# An antibody Fv against a Streptomyces O-methyltransferase

The starting design is an antibody Fv whose heavy and light chains both rest on a mostly helical patch of an O-methyltransferase from an unclassified Streptomyces. Every structure and outcome here is computed, and none has been measured.

Target, possibly a single domain: MSISGTDAYAKELHLPPLVERALAAARAHGFPYSCRPEQGRLLHALAGGAETLIGETGTGCGVGLAWLAEGARAGVRLVSVERDPQRARVAAEVFADRPEVEVLCGDWRRIEERGPYDLLVLDGGGTAKTEDDSPPIRPGSSPRPAAS

Starting design: VH: DVQLQESGPSLVKPSQTLSLTCSVTGDSISSGSWSWIRKFPGNRLEYMGYVMDLEKTQYNPSLKSRISITRDTSKNQYYLDLNSVTTEDTATYYCANNNYDYWGQGTLVTVSA VL: DIVLTQSPATLSVTPGNSVSLSCRASQSVLRFLHWYQQKSHESPRLLIKYATTRESGIPSRFRGRGRGTRFRLSINSVETEDFGMYFCQQELDFPQTFGGGTKLEIK

Computed backbone of the complex, before any changes:
């Protein structure tokens, strides 16, 4: 039986405060596709290596972005893109007190409006449209391997 | 425009199950979350829970052992079952969409012997 | 659960005057605070979401403000159709909770 990403947190203890906030918002707004805790811990660790700028596509309600923001060094900026306007608004409100975090609403290609990235997280295109394939990997981008 | 409408009995006896239907037109319930909210005498509103994609549900803990919310996407309807009701469950019951910009008109359910 | 306290419970106003309704949260809800109007025998109508954003079709005389634990809904130059109940709702932490309401009535 498969468990949604948001539900995978049901038994998690000792979550960072910003992750808890994003999770609460995801649950309240009925968004089940948050990044799983094991992927979140990986993102948190990787964020610590970035010196300047972190990017993410597929923000959702902000759980993955919260892991990245908690792991990032002081002074590092974060940009995330979410195509659904309502989820983008939810995520923006989760991070309203974090000026280093910017949530863009639109096509994942809007991530190109910023950069270059020290770390770029691709969420597999979030909500698939008509394509059943993975999102394209762009030449010159700094993609990271997809996590489960 | 999206429209929601509650239907079901207006009178239920204590210890029975209260069962309501929300019929939705103008949007598909197959995506997003779909909610039940009730208003007690005295104007207190209580969020009861939602059902969404893959039949996932989230219920108010105060109701967790008694509540079930289900859906039938082929009829574009979703349902509330509240078990073991008491007179304290007397309320106006509303269905509402994910953003709460569309509500049903509400149905008063009285629980009495 | 996050408790929302609305005040005053009843507000009497002469049409044409302006009013301000208060909602206080027991803990921060950031800007995840929404306002509803409910007239007699009607369902709730969403007025403002995320503390400040008016819904489509809501007159500009309705203005929301606040963040964190303290929020206000202002109605400039109250019109006769504005009388009724007003509720705040938080949507940061499940379960979503509502305030007890403010009744706006003609003076």
């Amino acid at each position: 039986m498969s468990i949604s990403g948001t539900d995978a947190y049901a038994k998690e203890l000792h979550l960072p405060p910003l992750v808890e906030r994003a999770l609460a918002a995801a649950r309240a707004h009925g968004f089940p596709y948050s990044c799983r805790p094991e992927q979140g811990r990986l993102l948190h660790a990787l964020a610590g290596g970035a010196e300047t700028l972190i990017g993410e596509t597929g923000t959702g309600c902000g759980v993955g972005l919260a892991w990245l923001a908690e792991g990032a060094r002081a002074g590092v900026r974060l940009v995330s893109v979410e195509r659904d306007p309502q989820r983008a608004r939810v995520a923006a409100e989760v991070f309203a007190d974090r000026p280093e975090v910017e949530v863009l609403c639109g096509d994942w290609r809007r991530i190109e409006e910023r950069g270059p990235y020290d770390l770029l997280v691709l969420d597999g295109g979030g909500t698939a449209k008509t394509e059943d394939d993975s999102p394209p990997i762009r030449p010159g981008s700094s993609p990271r391997p997809a996590a489960s | 425009d999206v429209q929601l409408q509650e239907s079901g009995p207006s009178l239920v006896k204590p210890s029975q199950t209260l069962s309501l239907t929300c019929s939705v037109t103008g949007d598909s319930i197959s995506s997003g979350s779909w909610s039940w909210i009730r208003k007690f005498p005295g104007n207190r509103l209580e969020y009861m829970g939602y059902v969404m994609d893959l039949e996932k549900t989230q219920y108010n803990p105060s109701l967790k052992s008694r509540i079930s919310i289900t859906r039938d996407t082929s009829k574009n309807q979703y349902y509330l079952d509240l078990n073991s009701v008491t007179t304290e469950d007397t309320a106006t019951y509303y269905c509402a969409n994910n953003n709460y910009d569309y509500w049903g008109q509400g149905t008063l359910v009285t629980v009495s012997a | 659960d996050i408790v929302l306290t609305q005040s005053p419970a009843t507000l009497s106003v002469t049409p044409g005057n302006s009013v301000s309704l208060s909602c206080r949260a027991s803990q921060s809800v950031l800007r995840f605070l929404h306002w509803y109007q409910q007239k007699s025998h009607e369902s709730p109508r969403l007025l403002i979401k995320y503390a400040t954003t008016r819904e489509s079709g809501i007159p500009s005389r309705f203005r929301g403000r606040g963040r964190g634990t303290r929020f206000r809904l202002s109605i400039n130059s109250v019109e006769t159709e504005d009388f009724g109940m007003y509720f705040c709702q938080q949507e940061l932490d499940f379960p979503q909770t509502f305030g007890g309401g403010t009744k706006l009535e003609i003076k």

Binder residues carry H: or L: and are numbered sequentially along each chain, not by an antibody scheme. Target residues have no prefix.

The heavy chain covers a target loop, with H:Tyr50 against Gly30 and H:Met52 against Gly30 and Pro32. H:Tyr50 also hydrogen-bonds to the Arg27 backbone, and H:Lys56 forms a salt bridge with Asp7. The light chain lies across helices: L:Phe32 nestles among His29, Val90, Glu93 and Val94, while CDR-L3 meets Ala28 and His29.

## H:L54S

This variant ranks far worse than the start. H:Leu54, in CDR-H2, only grazes Tyr33, yet with serine there the complex cannot be placed reliably. So slight a contact does not explain the loss.

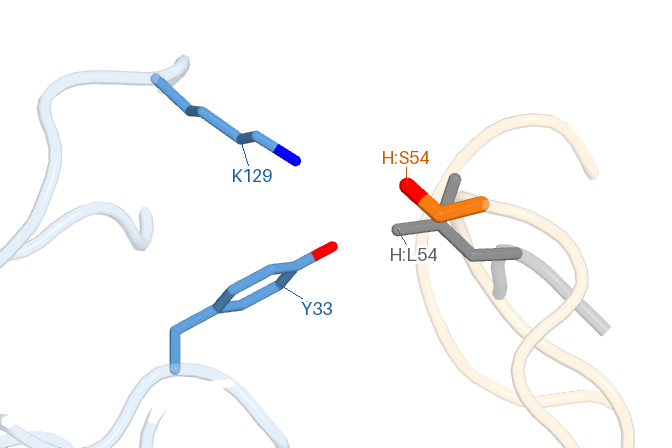
H:L54S near Tyr33 and Lys129, with the old side chain gray, the new one orange and target residues blue. Each close-up shows one of several predicted models, with close polar atoms joined by dashes; the text goes by what most predictions agree on, which may be fewer bonds.

## H:K56E

The result is a large predicted loss. The salt bridge from H:Lys56 to Asp7 gives way to a pairing of acids, and no dependable pose emerges. Charge repulsion is the likely cause.

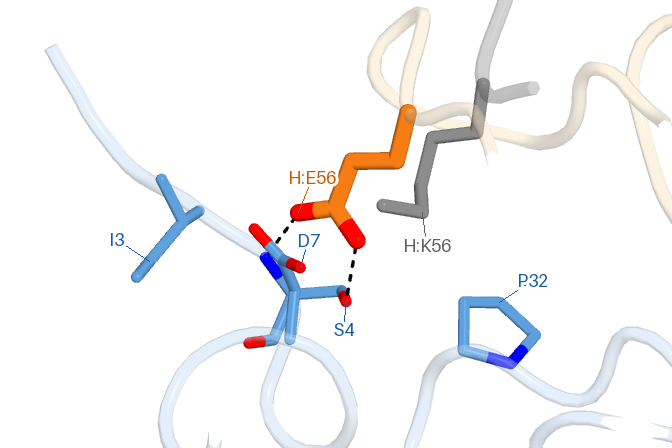
H:K56E with Ile3, Ser4, Asp7 and Pro32.

## H:N98T

Threonine here ranks much worse. H:Asn98 of CDR-H3 lightly touches His29 and Gln86, and the variant has no settled binding mode. A β-branched residue may disturb this short loop, but the contacts alone give no answer.

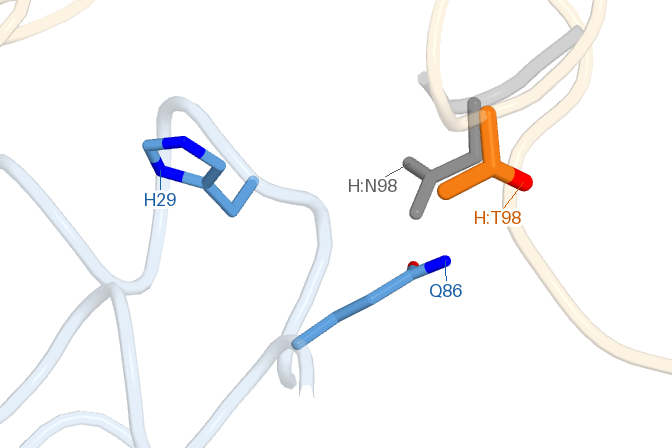
H:N98T overlaid on the earlier pose, with His29 and Gln86.

## H:Y50D/L:Y50R

Together these substitutions bring a large predicted loss. H:Tyr50 sits on Gly30 and bonds to the Arg27 backbone, while L:Tyr50 lies against Arg89 and Glu93. Swapping both rings for charged groups leaves the docking uncertain, and the blame cannot be divided between them.

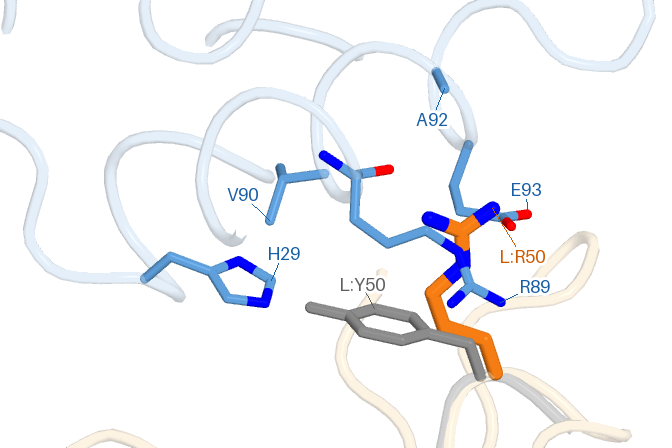
L:Y50R overlaid on the earlier pose, with His29, Arg89, Val90, Ala92 and Glu93.

## H:L54S/H:Q58M

This pair ranks far better and becomes the best design so far. H:Gln58 only brushed Arg27, whereas methionine packs against it, plausibly along the arginine's aliphatic stem. H:Ser54 makes no lasting contact, and H:Asn99 now packs against Gln86. Since H:L54S alone fared badly, methionine is the likelier source of the gain, though it is never tried by itself. Both substitutions are carried forward.

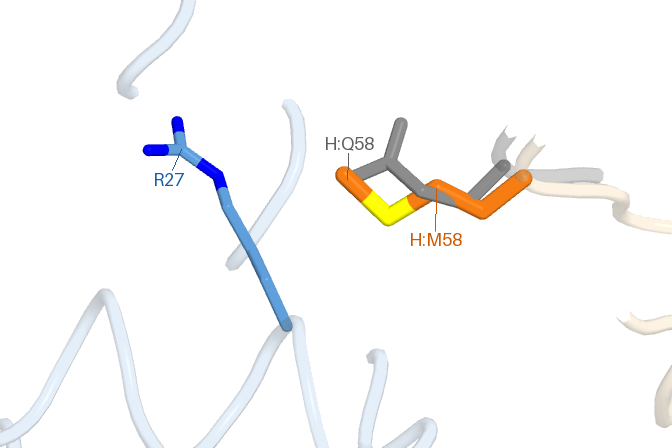
H:Q58M beside Arg27.

## H:I29V

The ranking hardly moves, so isoleucine stays. Neither side chain at this CDR-H1 position makes steady contact with the target, and removing a methyl group appears to matter little.

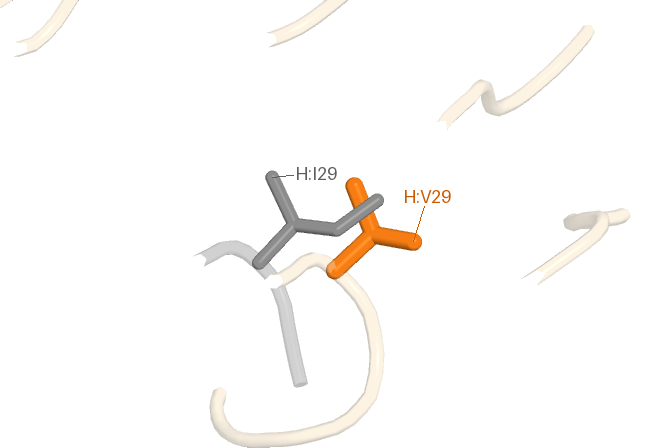
H:I29V, with no target residue near enough to draw.

## L:L92E

Glutamate gives a steep predicted loss. L:Leu92, in CDR-L3, skims Arg21, Ala24, Ala25 and Ala28, and its replacement yields no trustworthy pose. Even with an arginine nearby, this alanine-rich helix face probably offers too little to repay desolvating a carboxylate.

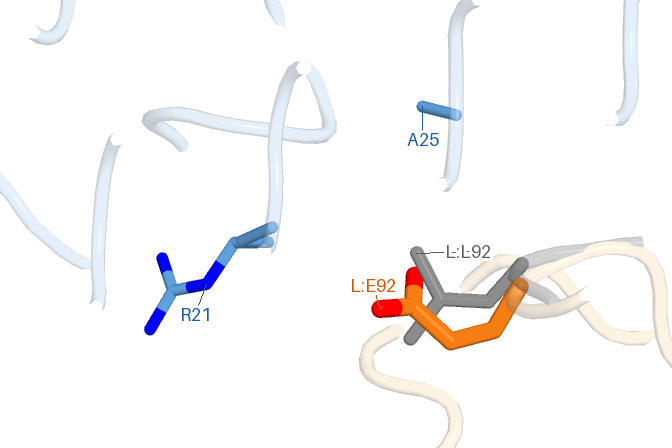
L:L92E overlaid on the earlier pose, with Arg21 and Ala25.

## H:Y50H

This variant ranks far below the best design so far. Tyrosine covers Gly30 and reaches the Arg27 backbone, but with histidine the complex is poorly defined. Glycine leaves the main chain exposed, and a smaller, more polar ring may cover that flat surface badly.

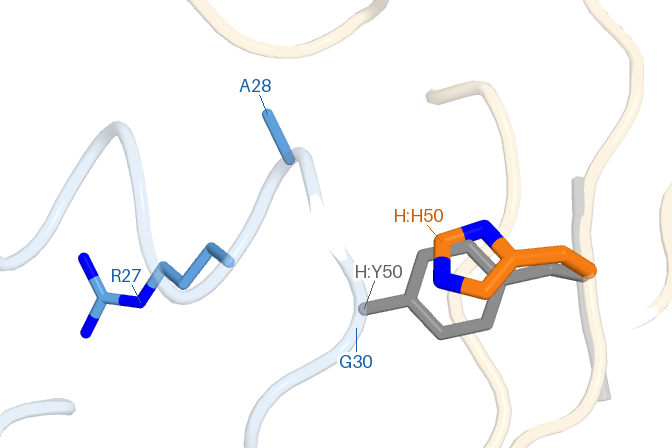
H:Y50H overlaid on the earlier pose, with Arg27, Ala28 and Gly30.

## L:Q96F

Phenylalanine ranks much worse. L:Gln96 hydrogen-bonds to the Ala28 backbone, and without it no convincing pose is found. The ring cannot make that bond and may also crowd the site.

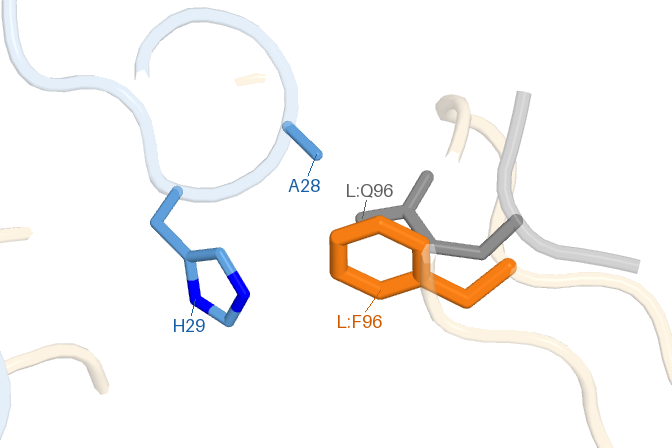
L:Q96F with Ala28 and His29.

## L:D93H

Histidine brings a predicted gain and is kept. L:Asp93 lightly touched Ala24 and Ala28, and histidine just grazes Ala24, but neighboring L:Leu92 now packs against Ala25. The benefit may be indirect, with removal of the charge letting CDR-L3 settle against the nonpolar helix face.

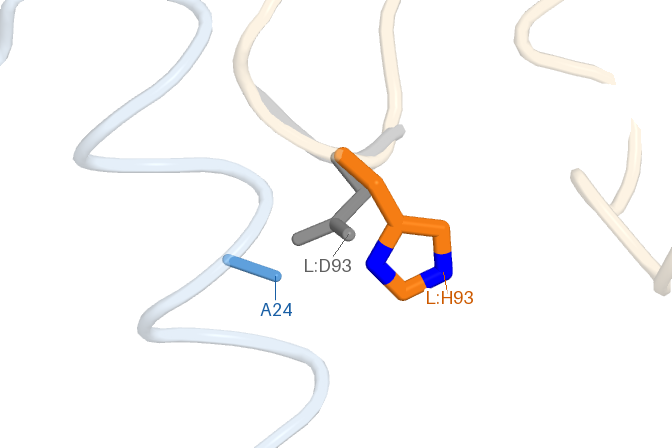
L:D93H beside Ala24.

## H:S33H/H:S54V

The pair ranks about level with the best design so far and is not kept. Where H:Ser33 only brushed His29 and Gly30, histidine packs against both and hydrogen-bonds to the His29 backbone. H:Val54 reaches Pro32 and Tyr33, which serine did not. However, a hydrogen bond that H:Asp53 makes to Tyr33 in the best design so far disappears, perhaps offsetting the new contacts.

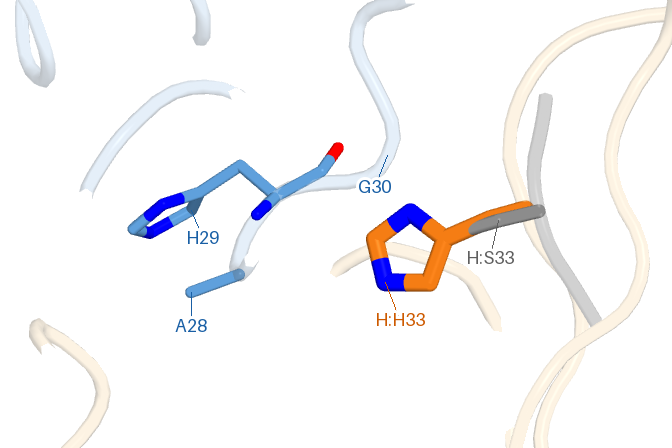
H:S33H with Ala28, His29 and Gly30.

## H:Y50F

There is no real predicted change, and tyrosine stays. Phenylalanine still covers Gly30 but gives up the bond to the Arg27 backbone. Elsewhere H:Asn98 gains a hydrogen bond to Gln86, while the H:Asp53 bond to Tyr33 and the H:Lys56 salt bridge are lost. Set beside histidine, this suggests that the larger, less polar ring matters more than the hydroxyl.

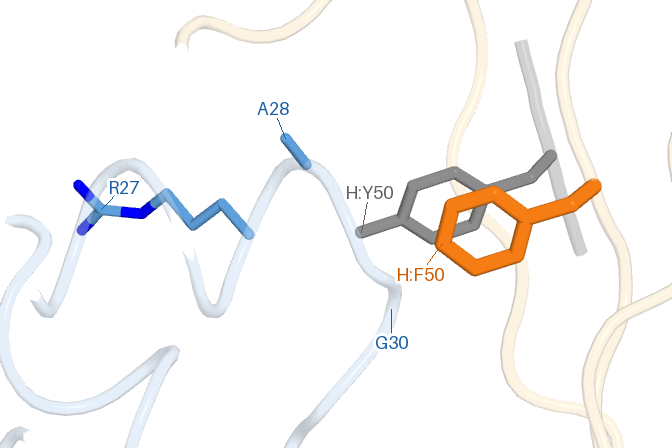
H:Y50F with Arg27, Ala28 and Gly30.

## L:L30S

A large predicted loss follows. L:Leu30, in CDR-L1, leans on Arg21, and with serine the Fv finds no reliable placement. Serine is probably too short and polar to cover the arginine's hydrocarbon stem.

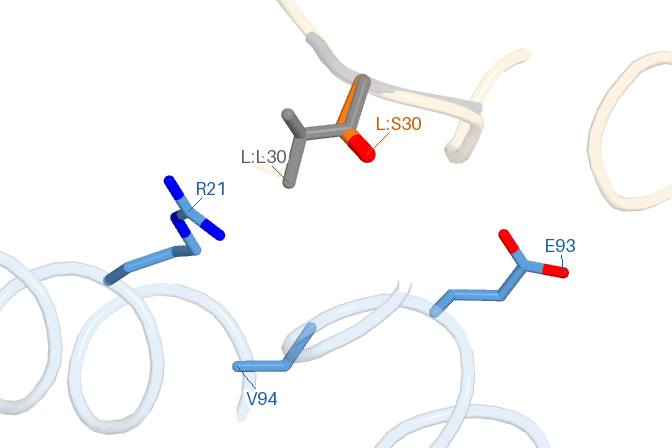
L:L30S overlaid on the earlier pose, with Arg21, Glu93 and Val94.

## L:E91M

Methionine ranks better and is carried forward. L:Glu91 both packed against His29 and hydrogen-bonded to it. Methionine retains only the packing, while L:Gln96 adds packing against Ala28. The bond may have been worth less than the cost of holding a charge in the interface.

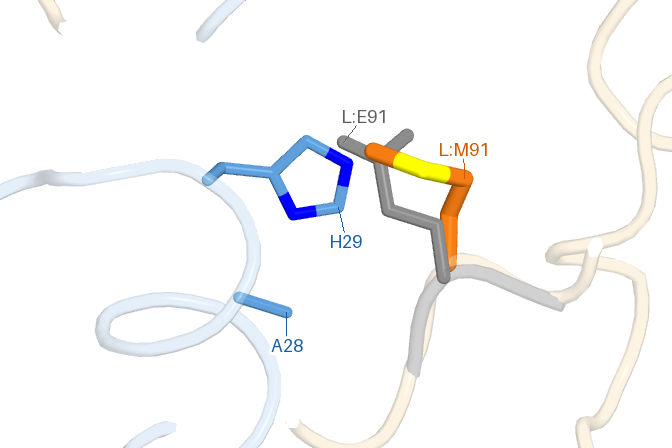
L:E91M with Ala28 and His29.

## H:K56S

Serine leaves the ranking essentially unchanged, so lysine remains. A hydrogen bond to Asp7 replaces lysine's packing and salt bridge. Given the earlier glutamate variant, avoiding a negative charge here seems more important than supplying a positive one.

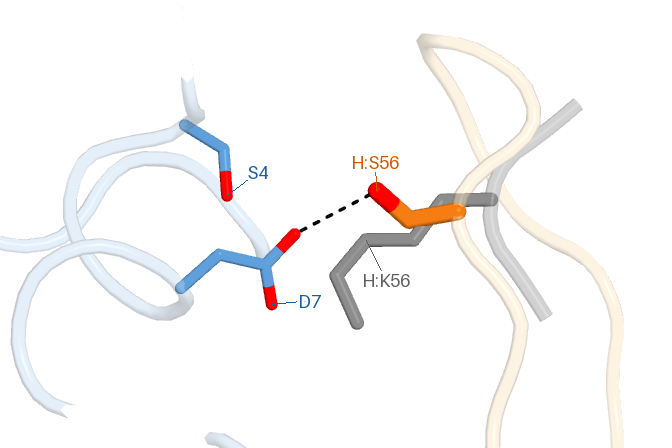
H:K56S with Ser4 and Asp7.

## The final design

The best design overall carries H:L54S/H:Q58M/L:E91M/L:D93H. It ranks far better than the start, and its interface is predicted with confidence.

Final design: VH: DVQLQESGPSLVKPSQTLSLTCSVTGDSISSGSWSWIRKFPGNRLEYMGYVMDSEKTMYNPSLKSRISITRDTSKNQYYLDLNSVTTEDTATYYCANNNYDYWGQGTLVTVSA VL: DIVLTQSPATLSVTPGNSVSLSCRASQSVLRFLHWYQQKSHESPRLLIKYATTRESGIPSRFRGRGRGTRFRLSINSVETEDFGMYFCQQMLHFPQTFGGGTKLEIK

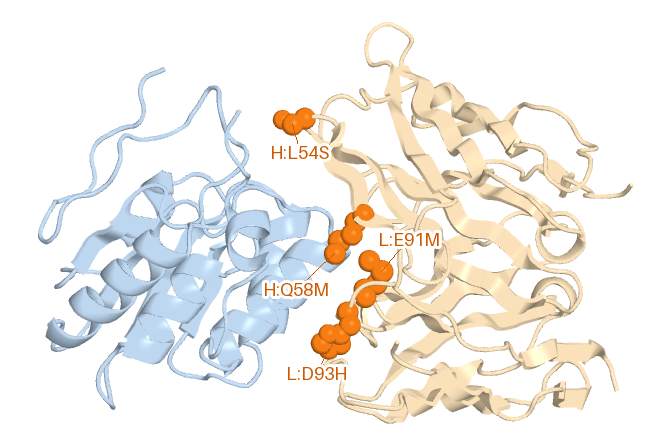
The final complex, with the target pale blue, the binder pale orange and side chains that differ from the start as orange spheres.

## What this target wants

The predictions favor largely nonpolar cover for the helix running through Arg21 to His29: L:Leu30 on Arg21, L:Leu92 on Ala25, L:Met91 on His29 and, probably, H:Met58 on Arg27. They also favor tyrosine or phenylalanine at heavy position 50 over Gly30, glutamine at light position 96 to bond with the Ala28 backbone, and a hydrogen-bond donor, lysine or serine, at heavy position 56 facing Asp7. H:Met52, L:Phe32 and L:Tyr50 also carry the modelled interface, though none is varied on its own.

The predictions disfavor acidic residues at light positions 91 to 93 or opposite Asp7, shrinking L:Leu30 to serine, histidine at heavy position 50 and phenylalanine at light position 96. Faint contacts such as that of H:Asn98 can still mark sensitive positions, and added contacts do not by themselves bring a predicted gain.